# Replacements in a nanobody against a DUF2383 protein

The target is a DUF2383 domain-containing protein from Bacillaceae.

Target sequence: MENTVKELNEFLKGHYMAIHGYESLIQHIDNDEVKNAFQSIQQNHKEHASKVAERIQDIGGEPLDGVGVVGSIVETFNNFKDAKMTDEDLINKACEAEDRGIAMSEEVVRGDLDNESLQLIKSILTEDRLHVSELHKLKERH

Starting nanobody, numbered sequentially along the chain: QVQLVESGGGLVQAGGSLRLSCAASGSISNFLYMGWYRQAPGKQRELVAAISGGGLIAYADSVKGRFTLSRDNAKNTVYLQMNSLKPEDTAVYYCNVRQIKGYWGQGTQVTVSS

Predicted starting complex, target first:
């Protein structure tokens, strides 16, 4: 149970990082279609974070709070903002960040999770992979 | 602003088949994904199958090989073909479209008797 809480909190941390990263991208995106897609993905990550936090509570753990989580995605993006990034550049940043997050989350799935927690994480990852598919579609059009 | 009309649920014996359909209307361009979730009594709602705006189709592990999601773009309709049904598949099945927020159908009951 203590290892399960640790694994779920690592997964939760990834979603908080995504939420912050998308906020930065949304603030810089010009095209409304891309902005709406980024907003949709950010909202879905917020919902994922809520579900994971609730699961952690249900098994007697304390979920990480999103305050003060400063992800490498946010720091990396801020280093690029002065380069006058195009919408295509921003979409590429989102794709790269989602791919890294999925890869890290797949390691959590291979860890020692109880069956209920594992099914929750797998469902969330399935939705996250759908995000990447939509981002690739946007990249081809922009 | 999106309206979802579900059909195709019912009672079926184990090993049987059902086909669910969900016709979507309204402003459904630029969706993140659409598909099917299910909720059995006392269980959390779970993803069954979905297709992204980019065309990726994903399935829950428990239904892979038995369920097939397809989409008719001209009619904005998704179908879930459910074969080799098991009592464990008994649930209310909900159509879902994800844009900035999620839109849900009212649900259709699928009951699989042993």
């Amino acid at each position: 149970m203590e290892n399960t809480v640790k694994e779920l909190n690592e997964f939760l941390k990834g979603h908080y990082m995504a939420i912050h990263g998308y906020e930065s991208l949304i603030q810089h995106i010009d095209n409304d279609e891309v902005k709406n897609a980024f907003q949709s993905i950010q909202q879905n990550h917020k919902e994922h974070a809520s579900k994971v936090a609730e699961r952690i509570q249900d098994i007697g753990g304390e979920p990480l709070d999103g305050v003060g989580v400063v992800g490498s995605i946010v720091e990396t993006f801020n280093n690029f903002k002065d380069a006058k990034m195009t919408d295509e550049d921003l979409i590429n940043k989102a794709c790269e960040a989602e791919d890294r997050g999925i890869a890290m989350s797949e390691e959590v799935v291979r860890g020692d999770l109880d069956n209920e927690s594992l099914q929750l994480i797998k469902s969330i990852l399935t939705e996250d992979r759908l995000h990447v598919s939509e981002l690739h579609k946007l990249k081809e059009r922009h | 602003q999106v309206q979802l009309v579900e059909s195709g649920g019912g009672l079926v014996q184990a090993g049987g088949s059902l086909r669910l359909s969900c016709a979507a209307s309204g402003s459904i361009s630029n969706f993140l994904y659409m598909g099917w979730y299910r909720q059995a009594p006392g269980k959390q709602r779970e993803l069954v199958a979905a297709i992204s705006g980019g065309g990726l189709i994903a399935y829950a592990d428990s239904v892979k090989g038995r369920f097939t999601l397809s989409r008719d773009n001209a009619k904005n309709t998704v179908y879930l073909q459910m074969n080799s049904l098991k009592p464990e598949d008994t649930a209310v099945y909900y159509c879902n479209v994800r844009q900035i927020k999620g839109y849900w159908g009212q649900g259709t009951q699928v009951t699989v008797s042993s």

All structures and effects on binding here are computed predictions, plausible but not measured.

1. How does R98K, in the binder's CDR3, rate for predicted affinity: positive, negative or null?

Result: Negative, most likely. Lysine keeps arginine's salt bridge with target E47, but binder G54 loses its backbone hydrogen bond to target E134. Positive charge alone seems not to replace arginine's broad guanidinium group. The starting design remains the template, the best design so far, on which the next trial builds.

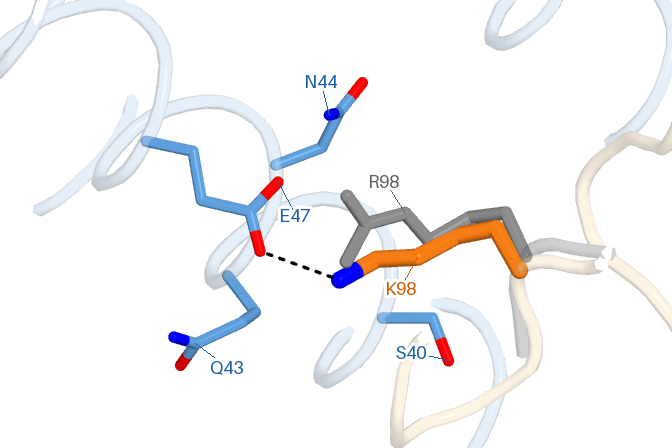
R98K near target S40, Q43, N44 and E47, with the old side chain gray, the new one orange and target residues blue. Throughout, dashed lines are the polar contacts of just the one model drawn; some don't hold up in repeat predictions, and the text doesn't count them.

2. In the model, does G54R in CDR2 tighten or loosen the complex?

Result: It loosens the modelled complex. Glycine's backbone hydrogen bond to target E134 gives way to packing against target K137 and a salt bridge with target E140, while binder S52 stops packing against target L130. A long, positive side chain may sit poorly beside the target's lysine, despite the new salt bridge.

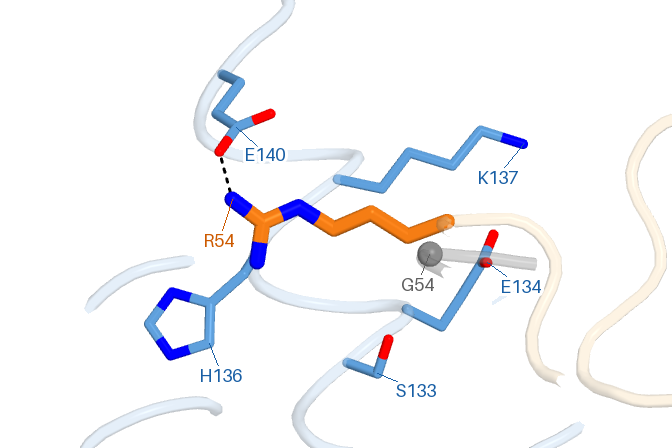
G54R with target E134, K137 and E140.

3. Do N30D and Y33I in CDR1, together with R98Y, do anything to binding?

Result: Yes, they greatly weaken predicted binding. In the template, binder N30 rests against target E33, binder Y33 contacts target E127 and L130, and binder R98 pairs with target E47. The variant cannot be placed reliably, so no single replacement can be blamed.

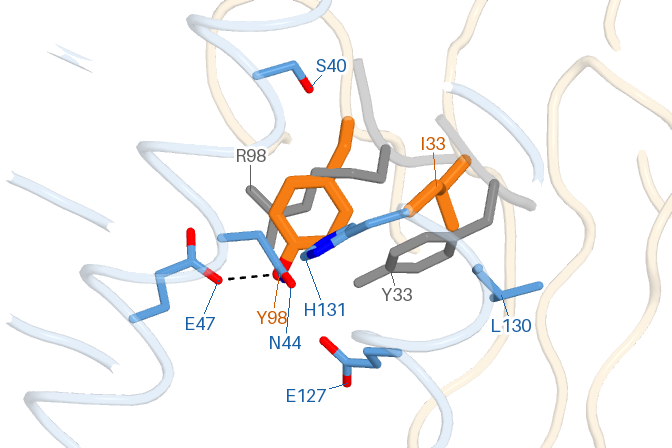
Y33I and R98Y with target E47, E127 and L130.

4. Is L32K in CDR1 positive, negative or null for predicted affinity?

Result: Strongly negative, most likely. The leucine nestles among S40, I41, H131 and E134 on the target's helices, whereas lysine leaves the model with no dependable binding arrangement. Putting a charge in this snug site is probably costly.

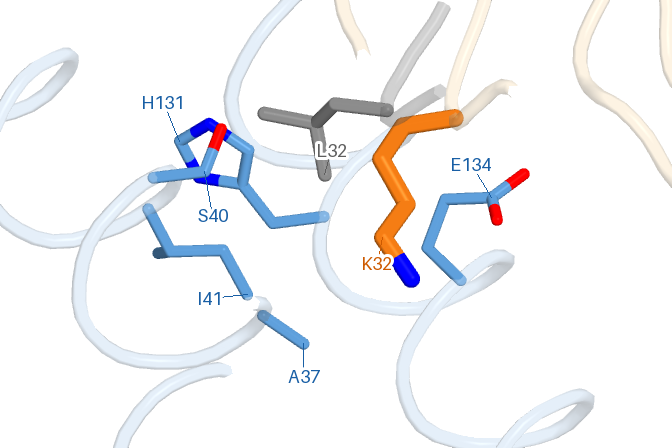
L32K among target S40, I41, H131 and E134.

5. Does the opposite charge, L32E, tighten or loosen the modelled complex?

Result: It loosens the modelled complex greatly. Again the binder's placement becomes uncertain. Since both charges fare badly, the site around target I41 appears to prefer a nonpolar side chain.

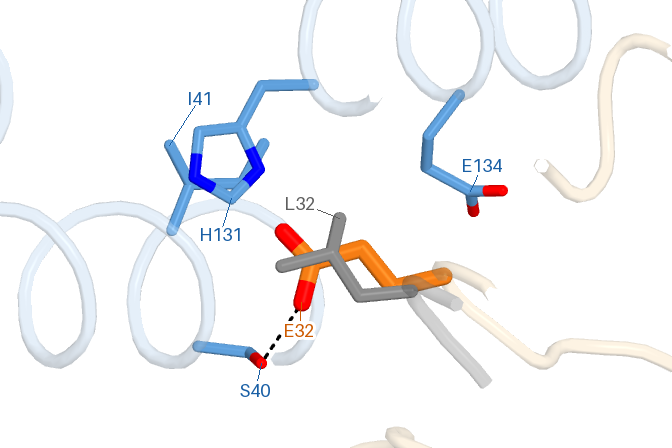
L32E among target S40, I41, H131 and E134.

6. Does Y33F do anything to binding at all?

Result: Yes, it strengthens predicted binding. Removing the hydroxyl removes a hydrogen bond to target E127, but the ring still lies against target E127 and L130 and now also meets target N44. The ring's packing may matter more than the hydroxyl, which must shed water to form its bond. Y33F joins the template.

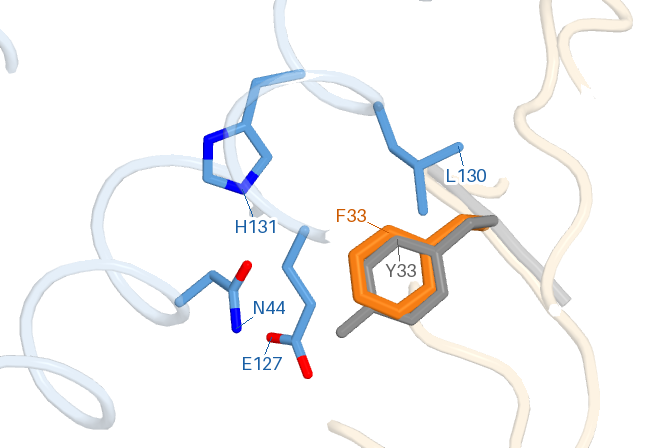
Y33F with target N44, E127 and L130.

7. How do F31N in CDR1 plus R98N and I100Y in CDR3 rate for predicted affinity: positive, negative or null?

Result: Strongly negative, most likely. Beforehand, binder F31 only grazes target E134, binder R98 contacts target N44 and E47, and binder I100 contacts target N36, Q39 and S40. Afterwards, no trustworthy arrangement emerges. Neutral asparagine cannot keep the salt bridge at position 98, a plausible cause, though the three effects cannot be separated.

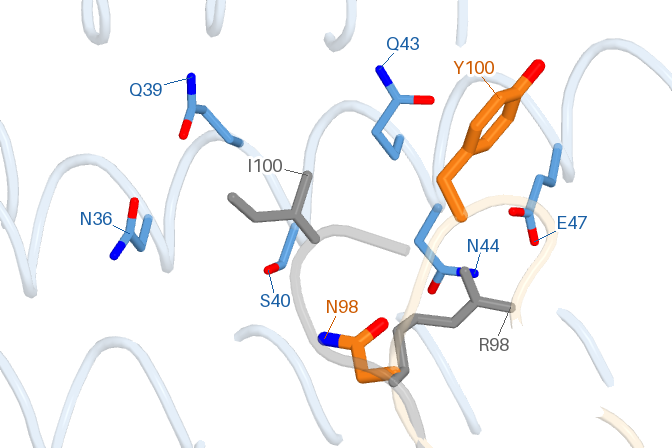
R98N and I100Y, laid onto the earlier design's pose, near target Q39, S40, N44 and E47.

8. In the model, does L32A, with S52M and A58P in CDR2, tighten or loosen the complex?

Result: It loosens the modelled complex greatly, and the binder sits differently. Binder A32 makes only a backbone hydrogen bond to target S40. Binder residue 52 leaves target L130 and S133 for the leucine's former site at target S40, I41 and H131. Binder P58 presses against target L130, H131 and E134, whereas alanine brushed target T126 and L130. Shrinking L32 may remove an anchor, but that replacement is not tested alone.

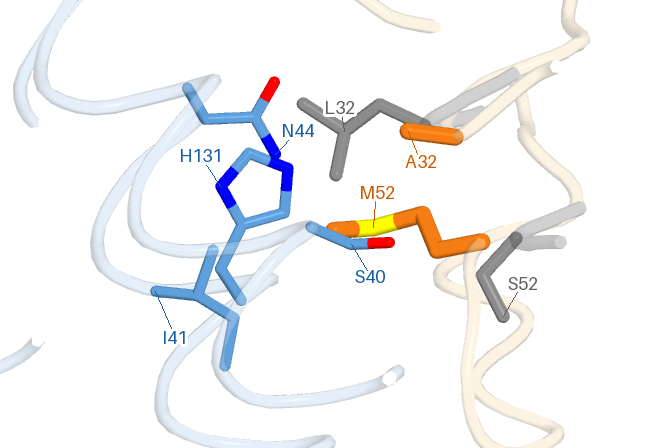
L32A and S52M near target S40, I41 and H131, with the old binder laid onto the new pose.

9. Does G54K make any difference to binding?

Result: Yes, it weakens predicted binding. Like arginine, lysine trades the backbone hydrogen bond to target E134 for contact with target K137 and a salt bridge to target E140. The repeat supports the inference that long, positive side chains suit this position poorly.

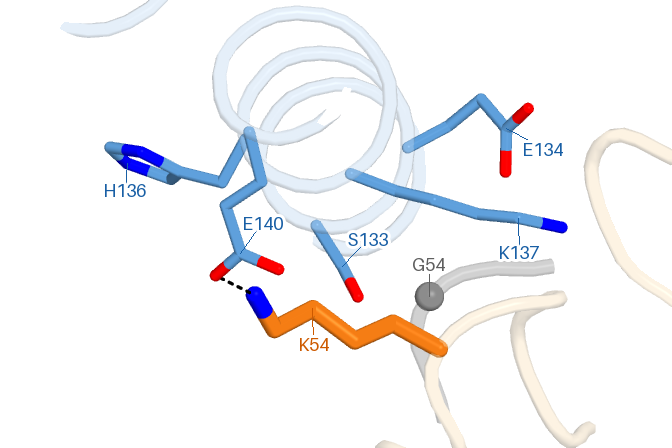
G54K with target E134, K137 and E140.

10. Are N30G, F33Y and G54A together positive, negative or null for predicted affinity?

Result: Strongly negative, most likely. Binder residue 30 loses its faint contact with target E33, binder Y33 regains the hydrogen bond to target E127 but leaves target N44, and binder A54 leans on target K137. The backbone bond to target E134 passes from binder residue 54 to G53. Binder I100 loses contacts with target Q39 and S40, as does binder S52 with target L130. Undoing Y33F probably contributes, but may not explain so large a drop.

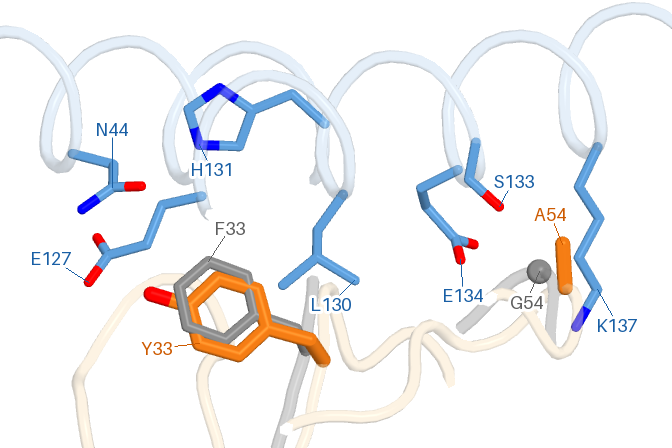
F33Y and G54A with target N44, E127, L130, E134 and K137.

11. Does S29D in CDR1, paired with G54A, do anything to binding?

Result: Yes, the pair strengthens predicted binding. Binder residue 29 has no stable contact with the target before or after. Binder A54 exchanges glycine's backbone bond to target E134 for packing against target K137, and binder L56 leaves target L130. A small, neutral methyl group may suit that lysine's neighbourhood, although the aspartate could also help indirectly. Both replacements join the template.

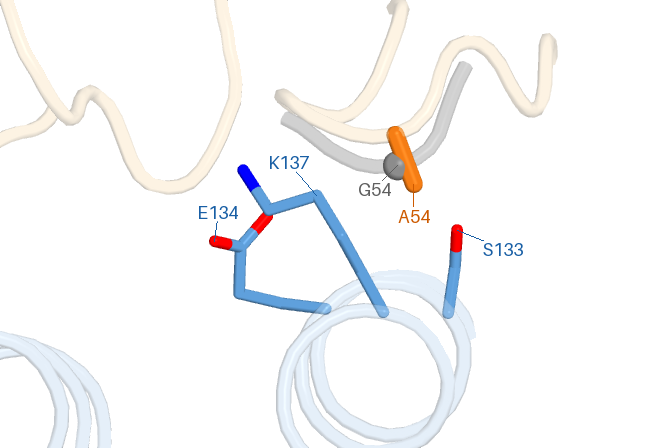
G54A with target S133, E134 and K137.

12. Do F33S and I100R tighten or loosen the modelled complex?

Result: They loosen the modelled complex greatly. Serine loses the ring's contacts with target N44, E127 and L130. Arginine only skims target N36, Q39 and S40, whereas isoleucine packed against the last two and made a backbone hydrogen bond to S40. New polar contacts elsewhere, including a salt bridge from binder R98 to target E127, apparently cannot repay the lost packing.

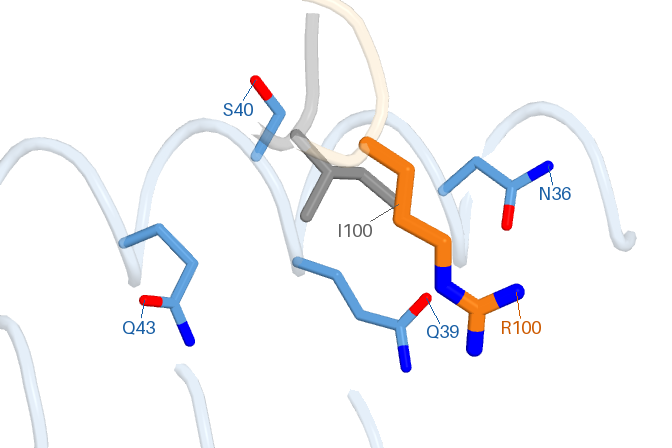
I100R with target N36, Q39, S40 and Q43.

13. How does R98G rate for predicted affinity: positive, negative or null?

Result: Strongly negative, most likely. The salt bridge to target E47 disappears, and glycine scarcely reaches target S40. The binder shifts, bringing its framework residues Q44 and R45 to target K51 and pulling its L32 off target S40, I41 and H131. This suggests that R98 helps hold the whole binder in position.

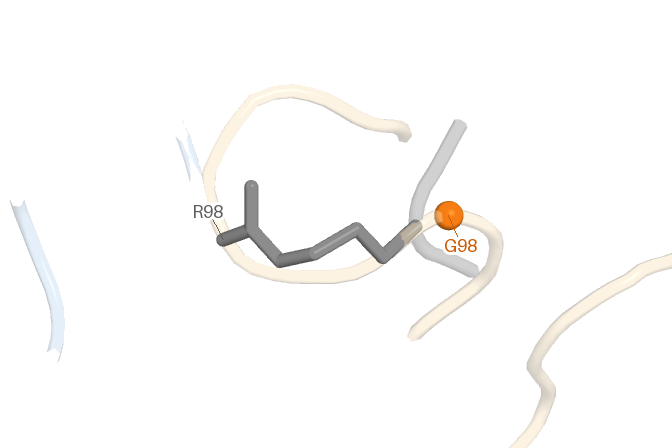
R98G, with the old binder laid onto the new pose.

14. In the model, does A58L tighten or loosen the complex?

Result: It tightens the modelled complex. Alanine hardly reaches target T126 and L130, while leucine packs against both and against target R129. The larger nonpolar side chain probably fills spare room along this helix. A58L joins the template.

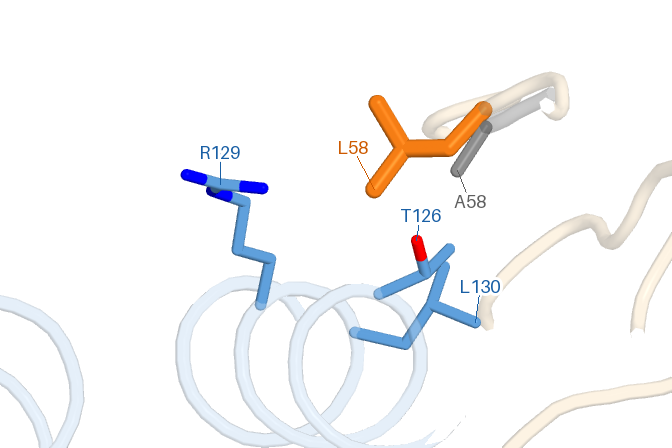
A58L with target T126, R129 and L130.

15. Does N30G, with Q99M and G102S in CDR3, do anything to binding at all?

Result: Yes, the set strengthens predicted binding. Binder residue 30 has no lasting contact either way, residue 99 trades a backbone hydrogen bond to target S40 for a light touch, and residue 102 loses its slight contact with target E47. These changes do not explain the gain. It may be indirect: binder R98 gains a hydrogen bond to target N44 and binder I100 meets target Q43, although binder L32, F33 and S52 each lose some packing. All three replacements join the template.

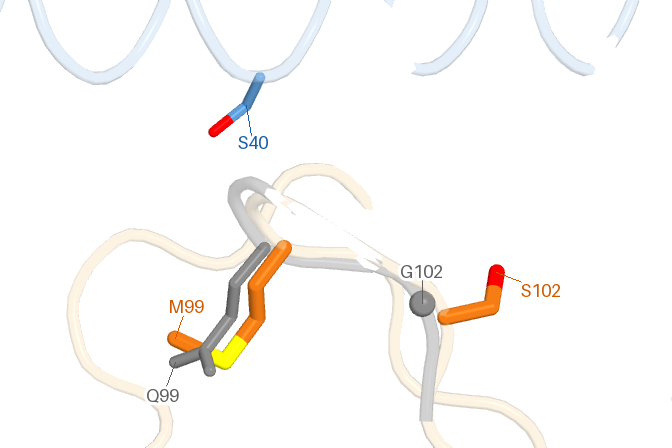
Q99M and G102S with target S40.

The best design overall carries S29D, N30G, Y33F, G54A, A58L, Q99M and G102S. It is predicted to bind far better than the start, and its interface is modelled with confidence.

Final sequence: QVQLVESGGGLVQAGGSLRLSCAASGSIDGFLFMGWYRQAPGKQRELVAAISGAGLILYADSVKGRFTLSRDNAKNTVYLQMNSLKPEDTAVYYCNVRMIKSYWGQGTQVTVSS

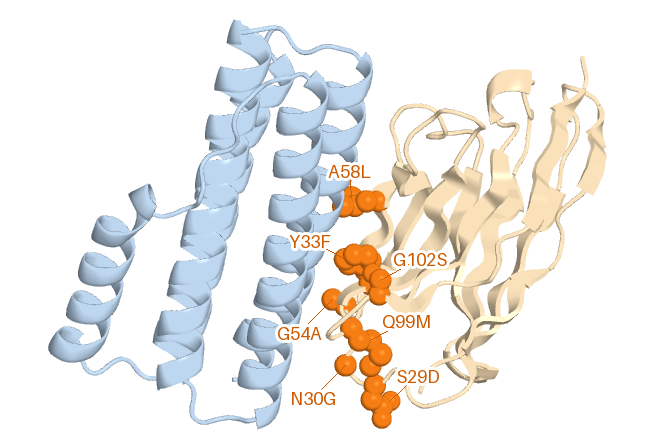
The final complex, with the target pale blue, the binder pale orange and side chains that differ from the start as orange spheres.

The predictions favor nonpolar packing against this target's helices: leucine at binder position 32 by target I41, phenylalanine at 33 over target E127 and L130, and leucine at 58 along target T126, R129 and L130. They favor arginine at binder position 98, facing target N44 and E47. Alanine at 54 beside target K137 and isoleucine at 100 beside target Q39 and Q43 also appear suitable, though neither is tested alone. Polar framework contacts, left untested, include binder Y37 with target E127 and binder D61 with target K122.

The predictions disfavor a charge at binder position 32, a long positive side chain at 54, and replacing R98, even with lysine. Combinations that remove the ring at 33 or replace I100 also fare badly. A new salt bridge alone is no assurance of better predicted binding.